# Nanobody mutations against the PTS system fructose IIA component

A glutamate stood out at this site on the PTS system fructose IIA component, a charged residue in a helical stretch rich in nonpolar side chains. Neighbouring helices and loops made up the rest of the surface.

Target sequence: MISIIVASHGEFAEALIHTSEMIAGKQQNVAAVTLVPSDGIDALESKFKDVFKKLPRNDILILTDLWGGSPFNAASKFVAEDPAHNALIAGVNLPLLLEAYMIKDQSLSKVVDHLTNVAASSIKQFELPDQSDGEDDLL

Starting nanobody (VHH) sequence: EVQLVESGGGLVQPGRSLTLSCAASGFIGNAVRVGWYRQAPGKQRELVAAILLLNIYYADSVKGRFTISRDNAKNSIYLQMNSLRPEDTALYYCAALLRGPDSREYWGQGTQVTVSS

In silico complex, binder last:
Amino acid sequence: MISIIVASHGEFAEALIHTSEMIAGKQQNVAAVTLVPSDGIDALESKFKDVFKKLPRNDILILTDLWGGSPFNAASKFVAEDPAHNALIAGVNLPLLLEAYMIKDQSLSKVVDHLTNVAASSIKQFELPDQSDGEDDLL
Amino acid sequence: EVQLVESGGGLVQPGRSLTLSCAASGFIGNAVRVGWYRQAPGKQRELVAAILLLNIYYADSVKGRFTISRDNAKNSIYLQMNSLRPEDTALYYCAALLRGPDSREYWGQGTQVTVSS
């Protein structure tokens, strides 16, 4: 069983969680951390600490918007302090968050491995069928 | 309202195969997760296999031996279990998590699988 923190610039993390709940219902053990323009690094780290206190004593997966952004950098400090129980993935999107919800009951390492293995599948170009759907070509 | 009914359990020898079936009374084609769980006596219920949004998930103990599938036209979920071992002995449950803000998980009553000489 894991807990999930979504962290982002602005309201993106909250909007992702809200939208995800429209699709998969209310989720336990999921929280947001948002960077607003007035936040310094200390305020952002305080927000993470507050969320860590409110979440159950599970291992924690942190999902951030941008690699190397302030939310990512603040989250990376918490991972470095306890890497056996915390993990960090940058580049979250709605399909990836939904996928994580579906296997929250698994260990942190299994969730991270699964998400990293399927991340490329979360973005697809729509392509028109060149042929009849569901048929083999008769060449 | 959805009801799930498992079938295909039974007593089999080690190394043999079984196919579990789960028939749903209501539409499950829009489910965000369909899966099979198992519970052996005195153990916690564990996820065996699931069809998720992005891909299929298998527990390490069953990878390469079990295959989950679904047939939306028949409103059914299957678990093909090959190379069965005594440690696969458990009550197997079908489960579906339907899409929606009031999403809820539906569970079957379970079908017993016993792997014994």
């Amino acid at each position: 069983m894991i807990s999930i923190i979504v962290a982002s610039h602005g309201e993106f993390a909250e909007a992702l969680i809200h939208t995800s709940e429209m699709i998969a219902g209310k989720q336990q053990n999921v929280a947001a951390v948002t960077l607003v323009p007035s936040d310094g690094i200390d305020a952002l780290e305080s927000k993470f600490k507050d969320v860590f206190k409110k979440l159950p004593r599970n291992d924690i997966l942190i999902l951030t918007d941008l690699w190397g952004g302030s939310p990512f950098n603040a989250a990376s400090k918490f991972v470095a302090e306890d890497p056996a129980h915390n993990a960090l993935i940058a580049g979250v999107n709605l399909p990836l968050l939904l996928e994580a919800y579906m296997i929250k009951d698994q260990s942190l390492s299994k969730v991270v491995d699964h998400l990293t293995n399927v991340a490329a599948s979360s973005i697809k170009q729509f392509e028109l069928p060149d042929q009849s759907d569901g048929e083999d070509d008769l060449l | 309202e959805v009801q799930l009914v498992e079938s295909g359990g039974g007593l089999v020898q080690p190394g043999r195969s079984l196919t579990l079936s789960c028939a749903a009374s209501g539409f499950i084609g829009n489910a965000v997760r369909v899966g099979w769980y198992r519970q052996a006596p005195g153990k916690q219920r564990e996820l065996v296999a699931a069809i998720l949004l992005l891909n299929i998930y298998y527990a390490d103990s069953v990878k390469g031996r079990f295959t989950i599938s679904r047939d939306n036209a028949k409103n059914s979920i299957y678990l093909q279990m090959n190379s069965l071992r005594p440690e696969d002995t458990a009550l197997y449950y079908c489960a579906a998590l339907l899409r929606g803000p009031d999403s809820r998980e539906y569970w079957g009553q379970g079908t017993q699988v016993t792997v014994s000489s």

The structures were computed rather than measured, and each effect on binding was a prediction drawn from the modelled interface. Numbering runs sequentially along each chain and follows no antibody scheme. Each mutant was made from, and compared with, the best design at that point, called the template.

## R99L

Binder R99, in CDR3, was changed to leucine. The starting design could not be placed reliably on the target, so the arginine had no assignable partners. The binder bearing R99L was predicted to underperform the template. Its placement was also uncertain, leaving no contacts to explain the result, and the mutation was dropped.

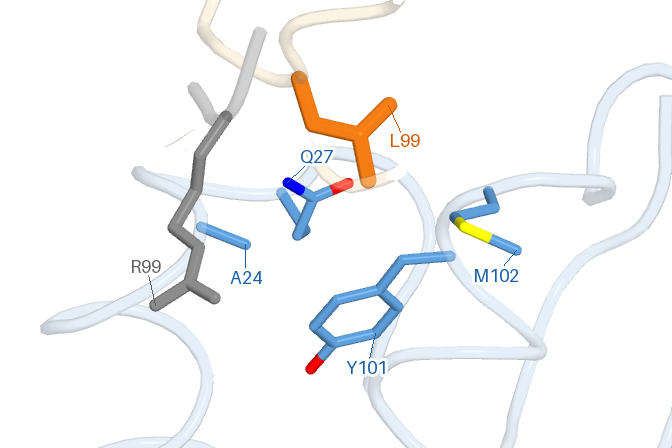
R99L is shown with the old binder laid onto the new pose, the old side chain gray, the new one orange, and target A24, Q27, Y101 and M102 blue. Each close-up shows one of several predicted models, with close polar atoms joined by dashes; the discussion ignores those that don't recur across predictions.

## L52V

Binder L52, in CDR2 and likewise without defined partners, was shortened to valine. Judged against the template, L52V conferred diminished predicted binding. No dependable pose emerged to suggest a reason, and the starting design remained the template.

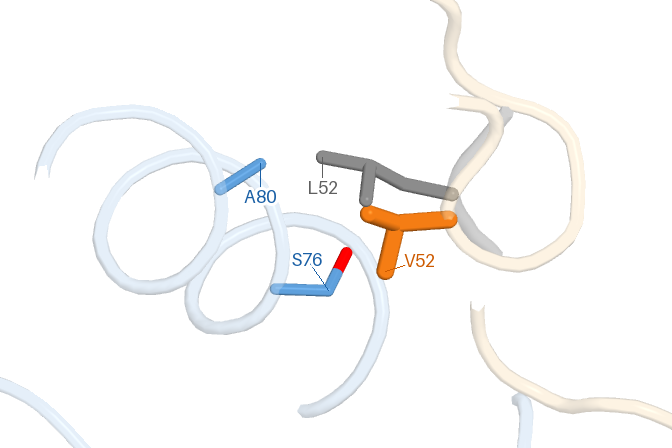
L52V is shown with target S76 and A80, the old binder laid onto the new pose.

## R33K

In CDR1, binder R33, whose contacts were also unknown, became lysine. The computed verdict on R33K was a probable large improvement. The nanobody now took a well-defined position, with K33 lying against target M102. Both residues are positively charged, so the difference probably lay in shape: lysine's slim chain may have fitted beside the methionine where arginine's broad guanidinium group could not. R33K was carried forward.

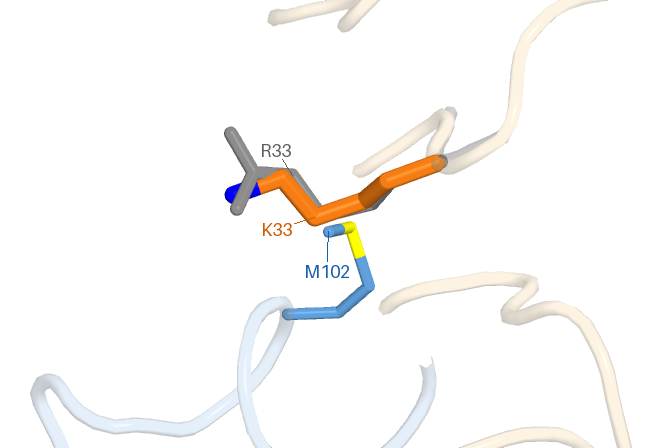
R33K is shown with target M102.

## L54N

Binder L54, in CDR2, was replaced by the polar asparagine. The leucine had rested against target P95, L96, E99, V118 and S122, with its backbone hydrogen-bonded to E99. For the L54N mutant, predicted binding persisted about unchanged.

N54 only grazed target P95 and E99. Binder L53 lost its contact with P95, and the backbones of binder L53 and N55 lost their bonds to E99. In exchange, the N55 side chain met and hydrogen-bonded to E99, and binder K33 bonded to the backbone of target M102. These polar contacts may have offset the lost packing. The template kept L54.

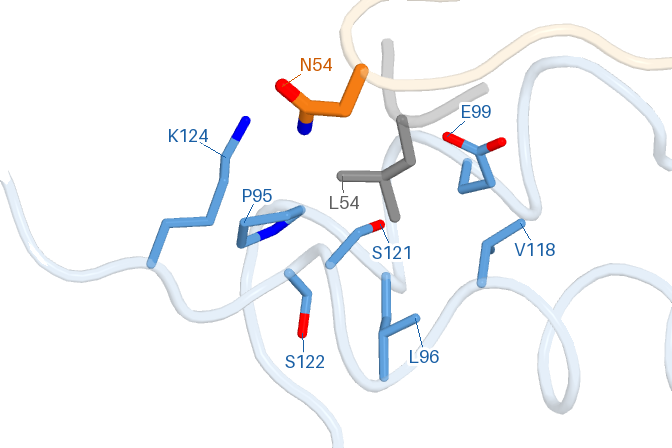
L54N is shown with target P95, L96, E99, V118, S121, S122 and K124.

## K33W

Binder K33, which lay against target M102, was changed to tryptophan. The binder with K33W was expected to bind far less avidly than the template. It no longer had a trustworthy pose. Taken with the arginine result, this suggested that the position had little room for a broad, flat group, whether charged or aromatic. Lysine stayed.

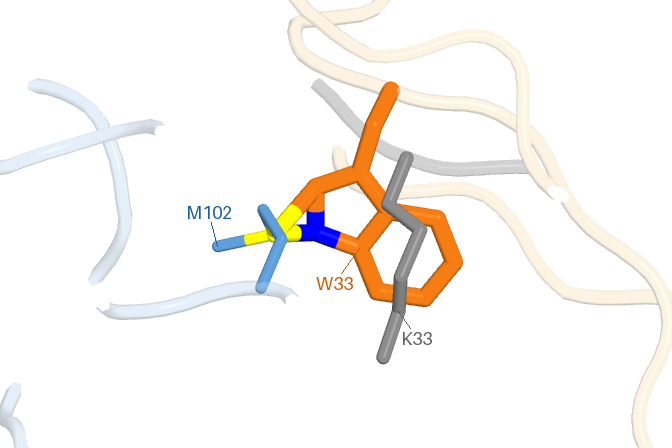
K33W is shown with target M102.

## L97V

Binder L97, a CDR3 residue that also touched target M102, was trimmed to valine. The binder bearing L97V was predicted to outperform the template. V97 kept the methionine contact, and binder K33 gained a hydrogen bond to the M102 backbone. The shorter side chain may have let the loops settle around the methionine while still offering it a nonpolar surface. L97V joined R33K in the template.

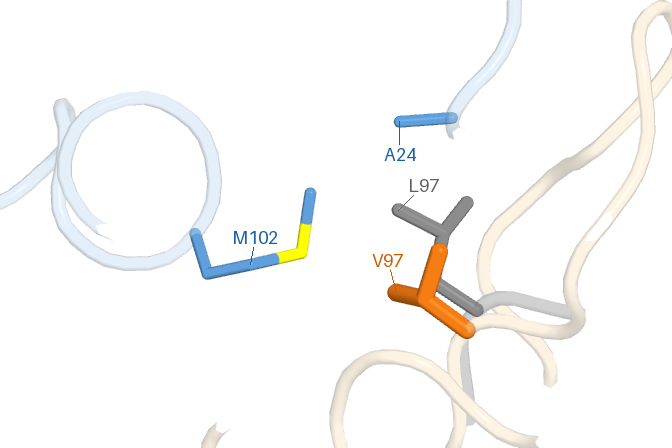
L97V is shown with target A24 and M102.

## L53R

Arginine replaced binder L53 in CDR2, where the leucine had leaned on target L98 and hydrogen-bonded through its backbone to E99. Judged against the template, R53 conferred greatly diminished binding in the prediction. The mutant could not be positioned with confidence. Although the nearby glutamate might seem to invite a positive charge, the side chain had faced a leucine, which probably made a poor neighbour for arginine. L53 was retained.

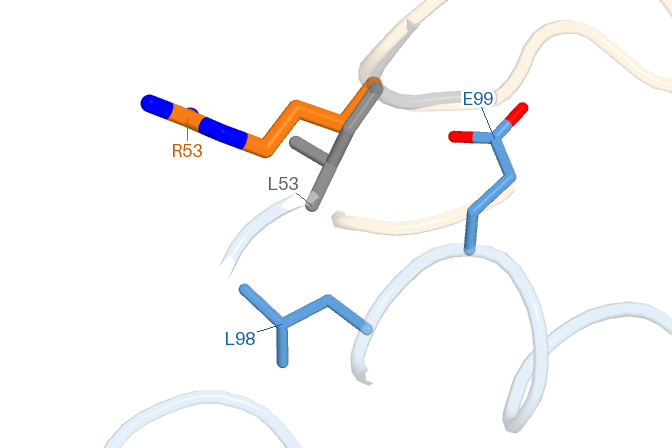
L53R is shown with target L98 and E99.

## L52Y

Binder L52, which by now sat against target E99, M102 and H114, was enlarged to tyrosine. L52Y was computed to be a probable large impairment. No reliable arrangement of the complex remained. The rigid aromatic ring may have been too big for the space between those target residues, and the mutation was set aside.

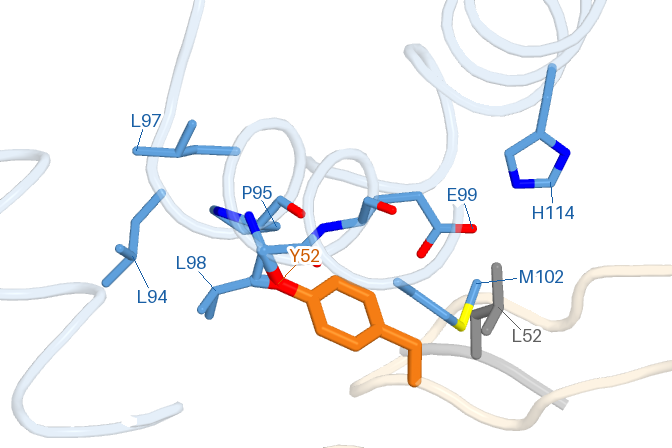
L52Y is shown with target residues including P95, L98, E99, M102 and H114.

## L52V revisited

Valine was tried again at binder position 52, this time in a template whose leucine touched target E99, M102 and H114. For the L52V mutant, binding probably deteriorated, according to the prediction.

V52 still met E99 and M102 but no longer reached H114. Elsewhere, binder N55 lost its backbone bond to target E99, binder Y57 parted from target I103, and binder R99 from target I23. Valine apparently kept enough nonpolar surface to hold the pose but lacked the reach to seat the binder as fully. The template was unchanged.

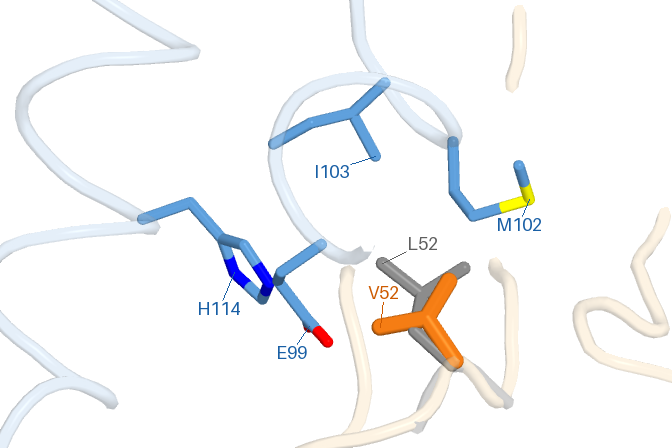
L52V is shown with target E99, M102, I103 and H114.

## L52S

The same binder leucine, between target E99, M102 and H114, was next changed to serine. The binder with L52S was expected to bind much less avidly than the template. Its placement became uncertain. A small polar residue probably gave up even the packing that valine had preserved, which, with the tyrosine result, pointed to a nonpolar space of about leucine's size. L52 stayed.

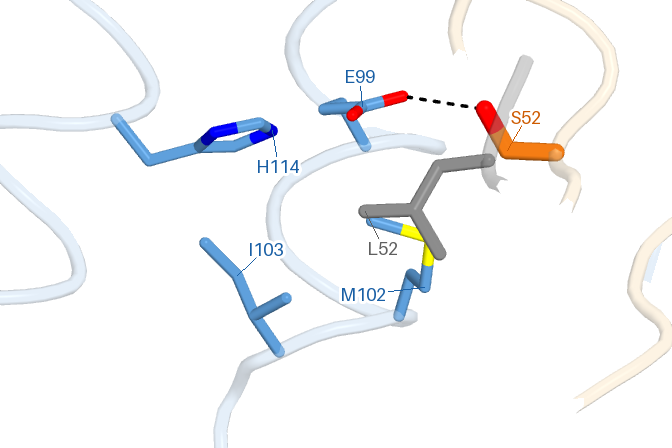
L52S is shown with target E99, M102, I103 and H114.

## R99Y

Binder R99 in CDR3, which lay along target I23, was changed to tyrosine. The binder bearing R99Y was predicted to underperform the template by a wide margin. It had no credible pose from which to read contacts. Arginine can pack through its long, flexible stem while leaving its charged tip in water, a combination that tyrosine may have been unable to copy. The mutation was dropped.

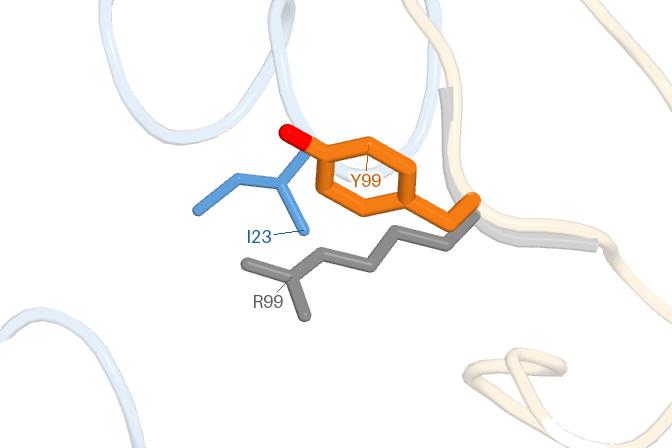
R99Y is shown with target I23.

## R99L revisited

Leucine was tried again in place of binder R99, now that the arginine had a defined contact with target I23. Judged against the template, R99L conferred sharply diminished predicted binding. The binder's position on the target again became unclear. Leucine would ordinarily suit an isoleucine partner, so that contact alone did not explain the result, and arginine's length or charge may have mattered. R99 was kept.

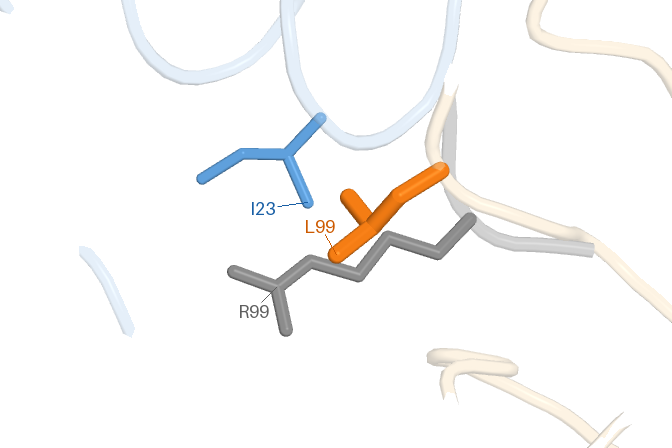
R99L is shown with target I23.

## N55L

Binder N55 in CDR2 was changed to leucine. The asparagine had touched target V118 and made a backbone hydrogen bond to target E99. The computed call on N55L was a probable large impairment. The mutant could not be placed reliably, despite offering V118 a nonpolar partner. Asparagine adopts certain turn conformations more readily than leucine, so the mutation may have distorted the loop next to E99. It was not carried forward.

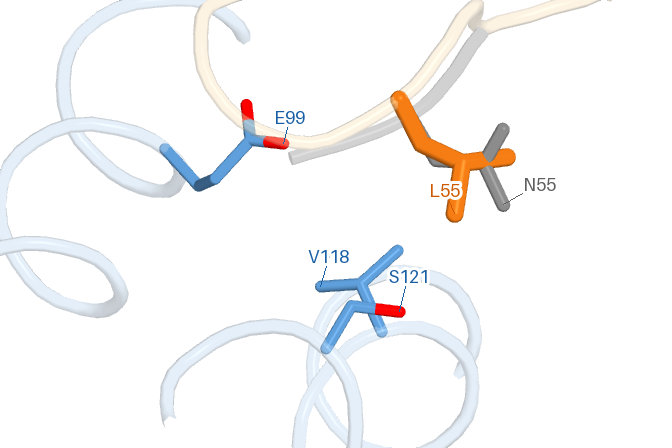
N55L is shown with target E99, V118 and S121.

## V32L

Binder V32 in CDR1, in contact with target M102, was lengthened to leucine. For the V32L mutant, modelled binding probably improved. L32 kept M102 and also reached target I23 and A24, while contact with target I103 passed from binder Y57 to binder L52. The longer side chain seemed to bridge nonpolar patches on separate target helices. V32L entered the template alongside R33K and L97V.

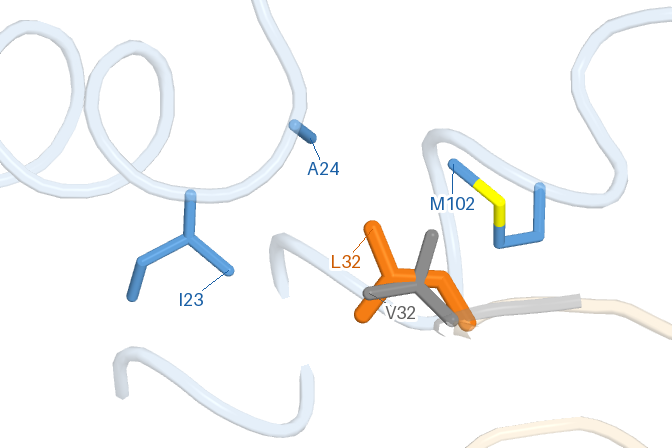
V32L is shown with target I23, A24 and M102.

## N55G

Binder N55 was reduced to glycine. In the current template the asparagine touched target V118 but showed no backbone bond to E99. The binder with N55G was expected to bind more avidly than the template.

G55 gave up V118 and hydrogen-bonded through its backbone to target E99, while binder L54 added a contact with target S121. Glycine's conformational freedom probably let the loop turn its backbone toward the glutamate. That reading fitted the predicted order of glycine, then asparagine, then leucine. N55G was kept.

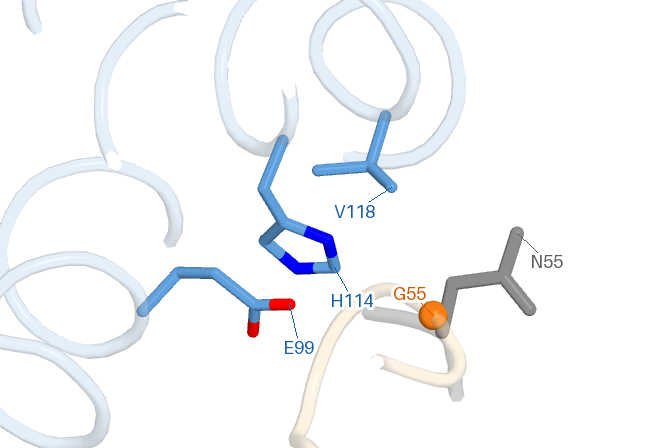
N55G is shown with target E99, H114 and V118.

## V32L, R33K, N55G and L97V together

The best design carried these four mutations and was predicted to bind far better than the start, with a confidently modelled interface.

Final sequence: EVQLVESGGGLVQPGRSLTLSCAASGFIGNALKVGWYRQAPGKQRELVAAILLLGIYYADSVKGRFTISRDNAKNSIYLQMNSLRPEDTALYYCAAVLRGPDSREYWGQGTQVTVSS

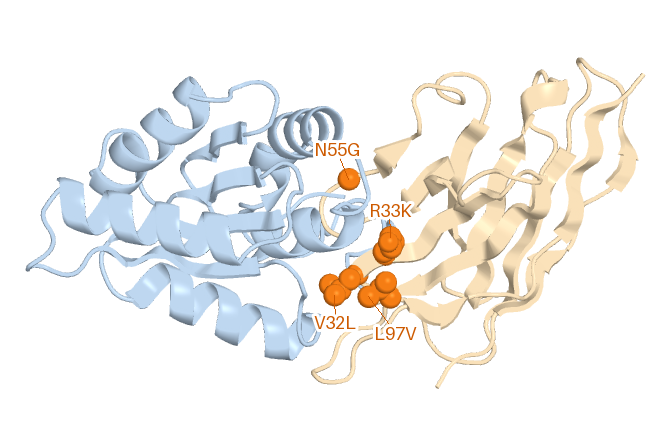
The whole final complex is shown with the target pale blue, the binder pale orange, and the side chains that differ from the start as orange spheres.

## What the target wants from a binder

The predictions favored a close, largely aliphatic fit around target M102. That meant leucine at binder position 32 to reach across to target I23 and A24, lysine at 33 to lie against the methionine and bond to its backbone, and the compact valine at 97.

At target E99, they favored hydrogen bonds from the CDR2 backbone at positions 53 to 55, with glycine at 55. Binder leucines supplied the surrounding packing: L52 against E99 and H114, L53 against P95 and L98, and L54 across a patch running from P95 to S122. Position 54 also tolerated asparagine in the template where it was tested.

In CDR3, arginine was preferred at binder position 99, beside target I23. Nearby, binder G100 made backbone-to-backbone bonds with target I23 and G25, and binder S103 touched target A24. Elsewhere, binder Y37 hydrogen-bonded to target D105, binder L47 and Y57 met target Q106, and binder D60 formed a salt bridge with target K110. Apart from R99, these residues were never varied, so their importance remained untested.

The predictions argued against tryptophan or arginine at binder position 33, shorter or aromatic residues at 52, arginine at 53, leucine at 55, and leucine or tyrosine at 99. Overall, they favored side chains sized to each nonpolar patch and a CDR2 backbone free to meet the glutamate.